# Variants of a minibinder against a Bacillota Panacea domain protein

The target was an antitoxin SocA-like Panacea domain-containing protein from Bacillota.

Target sequence: MGYNISVRGGVIMSNMMNFAEHIIAVANNNDKFITNLQLQKVMYFSMKTVNADKKFLQNLYDEPFKVWRYGPVVKSVYDKYKIFVSSPIIAQAEIVEDYNIFNDEILKFLDENPFDLVNRSHKEKKWKDNKYKIVFSTSDIEYSLEDVRINNV

Starting binder sequence: MTDEEKIEIAQGYHRRLAEAEQKGEPKDELFAEFKAFASSVGTGAIREYLEILLAIAKQLKTKNILRIEKILIEMLEVLDEVEAEKRQ

The two are predicted to dock like this:
Amino acid sequence: MGYNISVRGGVIMSNMMNFAEHIIAVANNNDKFITNLQLQKVMYFSMKTVNADKKFLQNLYDEPFKVWRYGPVVKSVYDKYKIFVSSPIIAQAEIVEDYNIFNDEILKFLDENPFDLVNRSHKEKKWKDNKYKIVFSTSDIEYSLEDVRINNV
Amino acid sequence: MTDEEKIEIAQGYHRRLAEAEQKGEPKDELFAEFKAFASSVGTGAIREYLEILLAIAKQLKTKNILRIEKILIEMLEVLDEVEAEKRQ
């Protein structure tokens, strides 16, 4: 049986999961605590605003954000850290060198009020058009990479 | 109050204590509020939650995690105080 923790040869983590772990590592290295809600919003808005090559972002985006009650969420990342709920995430995580291009954005959004980030995501057409499909706080409606990057001007 | 509701409120105290620790702010009032809450609703569900988190934290030894572990231990000590007071 393959596992996401230290099991070699059985489990390959998505690039989006590796990005989530990079964000946790950046928070840890900067003496910042991070919650699951913050993690989801920092992932989303960092990917929305970073100045990076389109092909790089397409390769990174191998698991989608979904339309949930509190904005865009990558389900696998949420599930991994859901035991912490609203408490700080307690995890060792590793920097991913290729993702250091996000570090300024990560730290910027980590310092923002997470409810302001939620409200910002709620103003986007993708969320507003699909919010009525949310059942018990979740939906299976996916953001495309284009949906993430729209209004990045 | 259900056990789920007690745990949700305890999670809030843990987060607020961590925020205070991160900012270098005093935690005394938050610990007193937490103690009053635990005294009013009981310690059992809250202790189970904190012990799960502590078990996870003990497997990791980075500086930031040790700070979280210390907060969890302090919260458990508050629960110990509440329990000791109720035995009398």

All structures were computed, and every effect on binding is a prediction rather than a measurement.

(1) Under A18D, A57E and N64L, the predicted interface became far weaker than that of the starting design, the initial baseline. Binder Ala18 had rested against target Phe33 and Pro88, and binder Ala57 against target Ile90, while binder Asn64 had hydrogen-bonded to target Asn28 and the Lys32 backbone. The variant could not be placed reliably on the target. Carboxylates against nonpolar side chains and the loss of a hydrogen-bonding amide were both plausible causes.

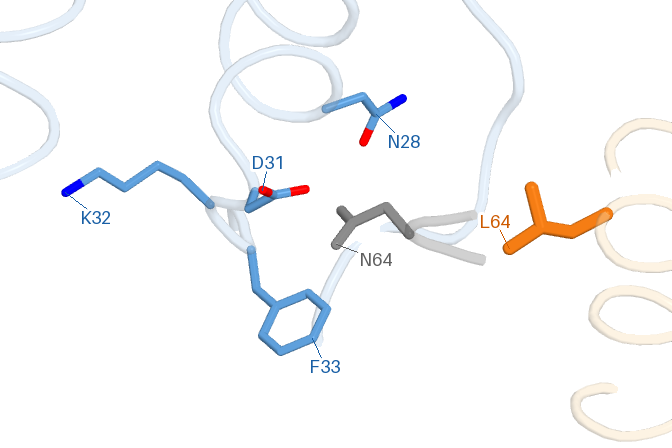
N64L, overlaid on the earlier design's pose near target Asn28, Lys32 and Phe33, with the old side chain gray, the new one orange and target residues blue. The close-ups each come from a single predicted structure, whose polar contacts are dashed; only those that persist from model to model count as bonds in the text.

(2) Engineered into the baseline, L60Y greatly tightened predicted binding. In a binder loop, Tyr60 lay against target Ile90, Ala91 and Gln92, as leucine had. Binder Leu53 additionally reached target Ile90, and binder Ile65 reached target Gln92. The larger aromatic ring probably covered this partly nonpolar stretch more fully. This variant became the baseline.

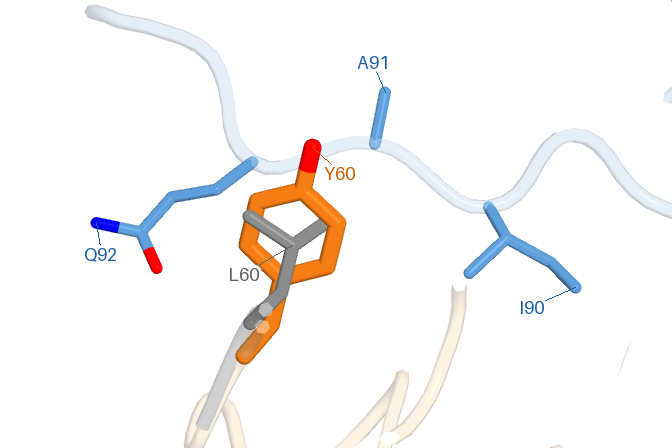
L60Y beside target Ile90, Ala91 and Gln92.

(3) The binder bearing G12K, Q22R and R67I was predicted to underperform the baseline by a wide margin. Binder Gln22 in helix 1 and Arg67 in helix 4 had hydrogen-bonded to the target backbone at Phe33 and Asp31, respectively. Their replacements still touched target Phe33 but made neither bond, which may have contributed to the loss. Binder Lys12, like glycine, only grazed target Ser86.

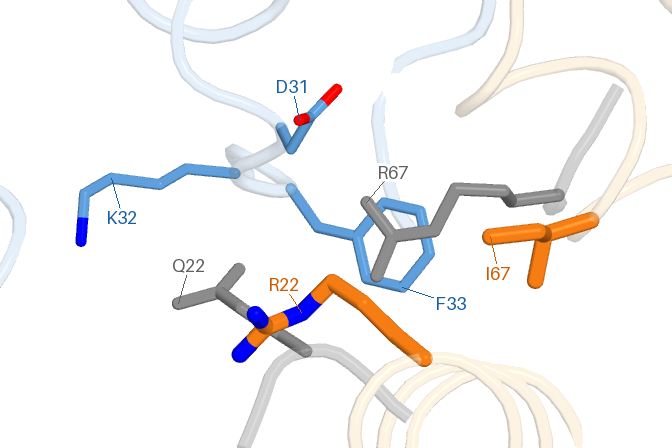
Q22R and R67I with target Asp31, Lys32 and Phe33.

(4) Relative to the baseline, G12Y, N64Y and I68F made the modelled interaction much weaker. In helix 4, binder Asn64 had fitted against target Asn28, Asp31 and Phe33, and binder Ile68 against target Phe33 and Ile90. No dependable binding geometry emerged for the variant. Aromatic rings may have crowded this region, although the changes were not separated.

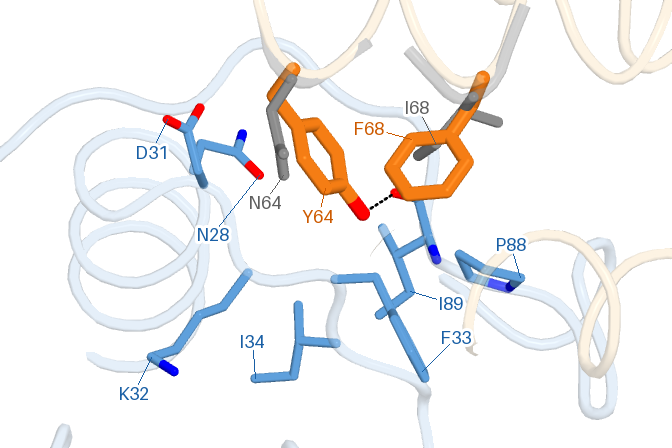
N64Y and I68F near target Asn28, Asp31, Phe33 and Pro88.

(5) Following K63Y, N64K and I68F, predicted binding was sharply reduced. All three lay in binder helix 4. Tyr63 gave up the lysine's salt bridge to target Asp31, Lys64 touched target Asn28 without either of the asparagine's hydrogen bonds, and Phe68 kept target Phe33 but lost Ile90. The helix appeared to have sacrificed both polar anchoring and nonpolar fit.

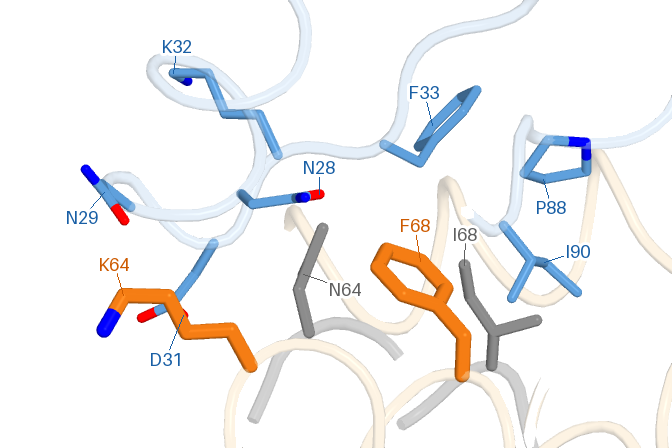
N64K and I68F with target Asn28, Asp31, Phe33 and Ile90.

(6) R15F was flagged as probably binding far more loosely than the baseline. Binder Arg15, in helix 1, had lain along target Thr35 and Ser86, and with phenylalanine the binder's placement became uncertain. A rigid ring may have suited these small polar residues less well than a long, flexible chain.

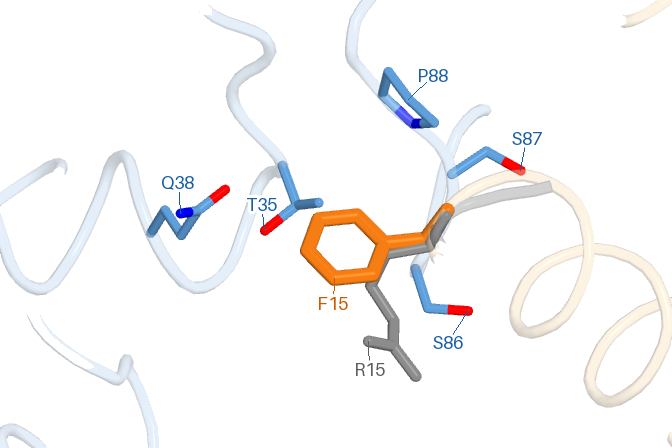
R15F near target Thr35, Ser86 and Pro88.

(7) Under H14F, A18S and Q22Y, the computed interface became much weaker. Binder His14 had hydrogen-bonded to target Ser87, while binder Ala18 and Gln22, further along helix 1, had met target Phe33. The modelled complex was too uncertain to assign new contacts. Phenylalanine could not have supplied the histidine's hydrogen bond, but that was only one possible cause.

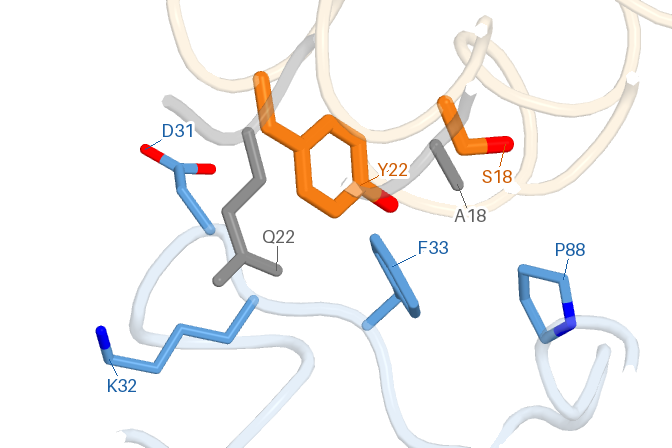
Q22Y and A18S with target Lys32, Phe33 and Pro88.

(8) Introduced alone into the baseline, Q22R greatly loosened predicted binding. Binder Arg22 stayed against target Phe33, but it lost the glutamine's hydrogen bond to that residue's backbone and brought a positive charge close to target Lys32. Binder His14, Glu21 and Leu53 also lost packing contacts. In this background, the missing bond and charge repulsion were likely costs.

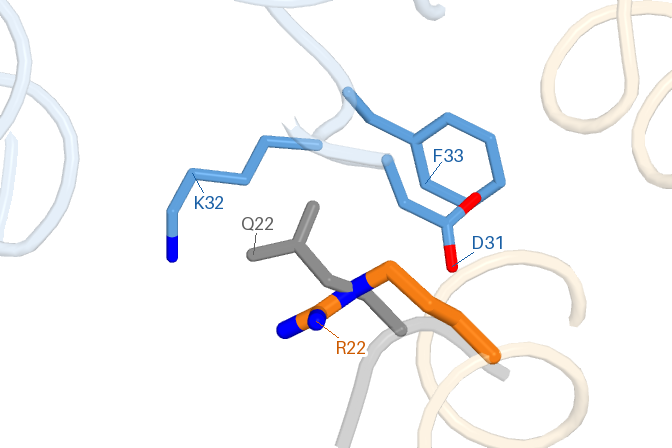
Q22R beside target Asp31, Lys32 and Phe33.

(9) The binder bearing G12K alone was predicted to perform much like the baseline and was not kept. Lysine at this helix 1 position only skimmed target Ser86, as glycine had, suggesting a site at the rim of the interface with room for a long side chain.

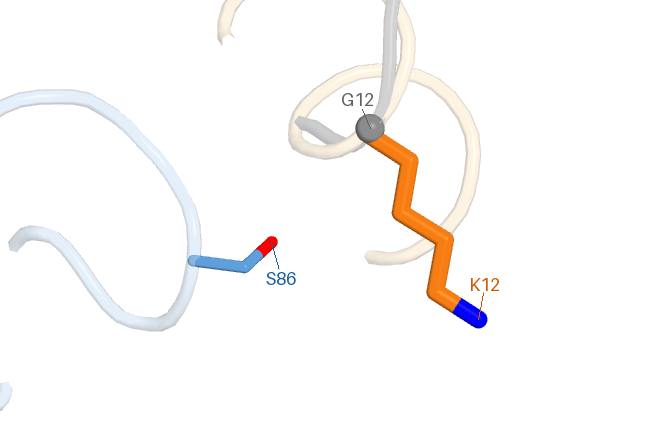
G12K next to target Ser86.

(10) Relative to the baseline, R67Y made the predicted interaction far weaker. Binder Arg67 had lain against target Phe33 while hydrogen-bonding to the target's Asp31 backbone. The variant yielded no trustworthy arrangement of the two proteins. Tyrosine presumably could not reproduce arginine's pairing of a flexible nonpolar stem with a hydrogen-bonding tip.

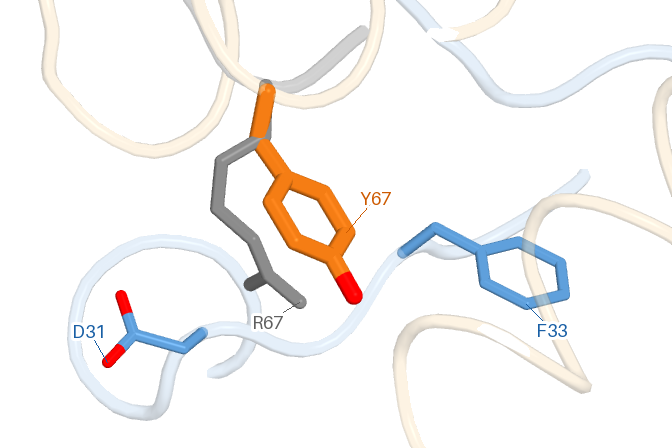
R67Y with target Asp31 and Phe33.

(11) Following R15M, Y49Q and N64Q, predicted binding was essentially unaltered, and the baseline was retained. Binder Met15 kept contact with target Thr35 and exchanged Ser86 for Phe33 and Pro88. In helix 3, binder Gln49 hydrogen-bonded to the backbone of target Ile83, which tyrosine had scarcely reached. Binder Gln64 bonded to the target's Asp31 backbone in place of Asn28 and Lys32. Gains and losses may have cancelled, or each change may have been mild.

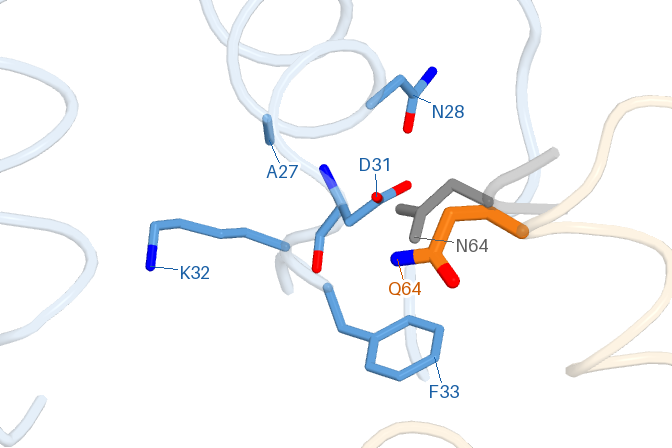
N64Q among target Asn28, Asp31, Lys32 and Phe33.

(12) The variant with A18V, Y60L and K63N was flagged as probably binding much more loosely than the baseline. Binder Leu60 met the same target residues as tyrosine but undid the favorable change of variant 2. Binder Asn63 lost the salt bridge to target Asp31, although binder Arg67 formed one, and binder Val18 added contact with target Pro88. The reversion likely contributed, while the effects of the other changes were unresolved.

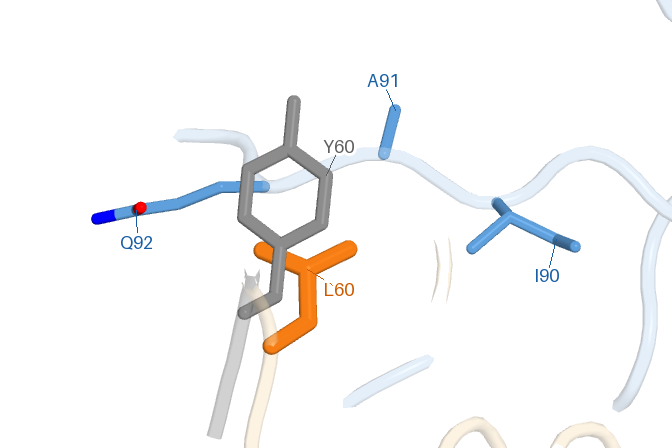
Y60L beside target Ile90, Ala91 and Gln92.

(13) Under G12T, R15N and A18S, the modelled interface became weaker than the baseline's. Binder Asn15 hardly reached target Thr35 and Ser86, against which arginine had rested. Binder Ser18 touched target Phe33 and Pro88, and binder Thr12 remained peripheral. Shorter reach at position 15, or a hydroxyl against nonpolar rings at position 18, could have accounted for the decline.

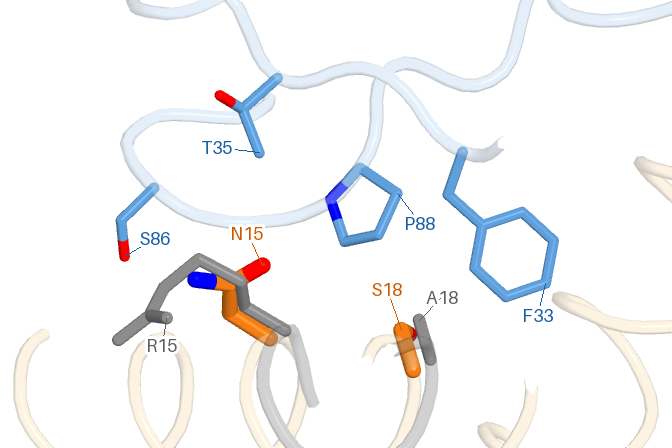
R15N and A18S with target Phe33, Thr35, Ser86 and Pro88.

(14) Built into the baseline, A18M, Q22K and A57V greatly loosened predicted binding. Binder Ala18 and Ala57 had sat directly against target Phe33 and Ile90, respectively, so larger side chains may not have fitted. Binder Lys22 could also have been repelled by target Lys32. No well-defined complex was obtained in which to check either idea.

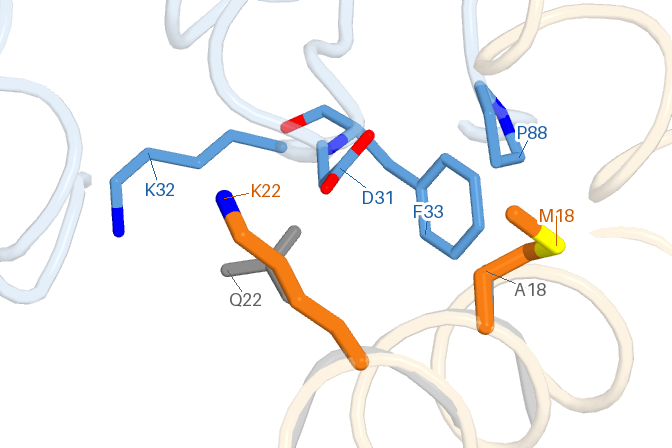
Q22K and A18M, overlaid on the earlier design's pose near target Lys32, Phe33 and Pro88.

(15) The binder bearing Q11S, G12K and Q22R was predicted to outperform the baseline by a wide margin. In helix 1, binder Gln11 had touched only target Val85, whereas serine also met target Ser86 and Ser87 and hydrogen-bonded to the Ser86 backbone. Binder Tyr49 gained a hydrogen bond to the backbone of target Phe84, suggesting a closer fit on this side. Binder Lys12 stayed peripheral, and binder Arg22 again lay near the like charge of target Lys32. Alone, G12K had been neutral and Q22R very unfavorable, but Q11S was never isolated, so the gain could be assigned only to the combination. All three changes entered the baseline.

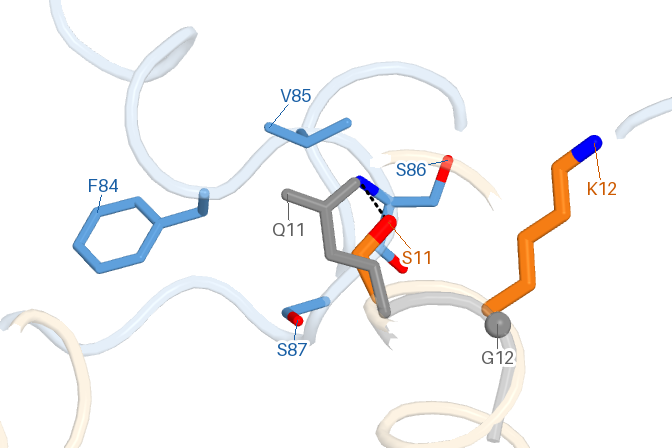
Q11S and G12K with target Phe84, Val85, Ser86 and Ser87.

(16) Relative to this baseline, H14R, R15S and R22H made the computed interaction much weaker. Binder Arg14 preserved the hydrogen bond to target Ser87, and binder His22 remained against target Phe33. However, binder Ser15 touched target Ser87 instead of Thr35, and binder Ser11 lost its bond and packing with target Ser86. Together, the changes may have shifted helix 1 along this target loop.

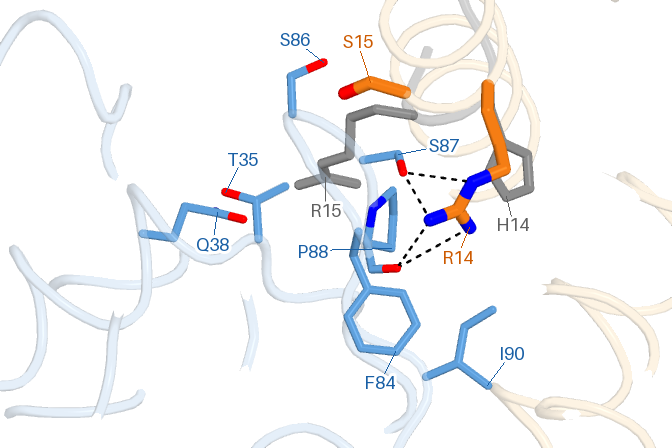
H14R and R15S near target Thr35, Ser86, Ser87 and Pro88.

The best design was variant 15, which carried Q11S, G12K, Q22R and L60Y and was predicted to bind far better than the starting design.

Final binder sequence: MTDEEKIEIASKYHRRLAEAERKGEPKDELFAEFKAFASSVGTGAIREYLEILLAIAKQYKTKNILRIEKILIEMLEVLDEVEAEKRQ

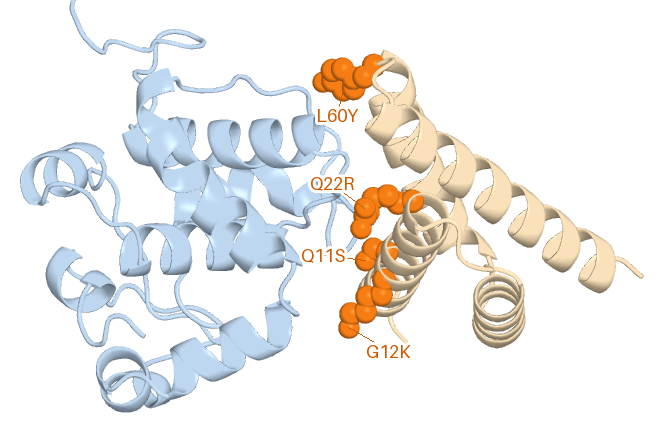
The final complex, with the target pale blue, the binder pale orange and the side chains that differ from the start as orange spheres.

Overall, the predictions favored nonpolar cover of target Phe33, Phe84, Pro88 and Ile90, supplied largely by binder Ala18, Leu53, Ile56, Ala57, Tyr60, Ile65 and Ile68. Tyrosine in place of leucine at binder position 60 was the only improvement traced to a single change. Every variant that replaced binder Ala18, Ala57 or Ile68 with a larger or more polar residue fared worse, although always alongside other changes.

Around this patch, the models favored polar contacts with two target loops. Binder Ser11 and His14 hydrogen-bonded to target Ser86 and Ser87, while binder Lys63 paired with target Asp31 and binder Asn64 bonded to the target's Lys32 backbone. Binder position 15 appeared to need a long, flexible side chain such as arginine or methionine, and position 64 an amide, whereas position 12 tolerated lysine.

The predictions argued against phenylalanine at binder position 15, tyrosine at 67 and, less certainly, added bulk or charge at 18 and 57. At position 22, glutamine was preferred in the only direct comparison, so the final design's arginine, close to target Lys32, should not be copied without its accompanying changes.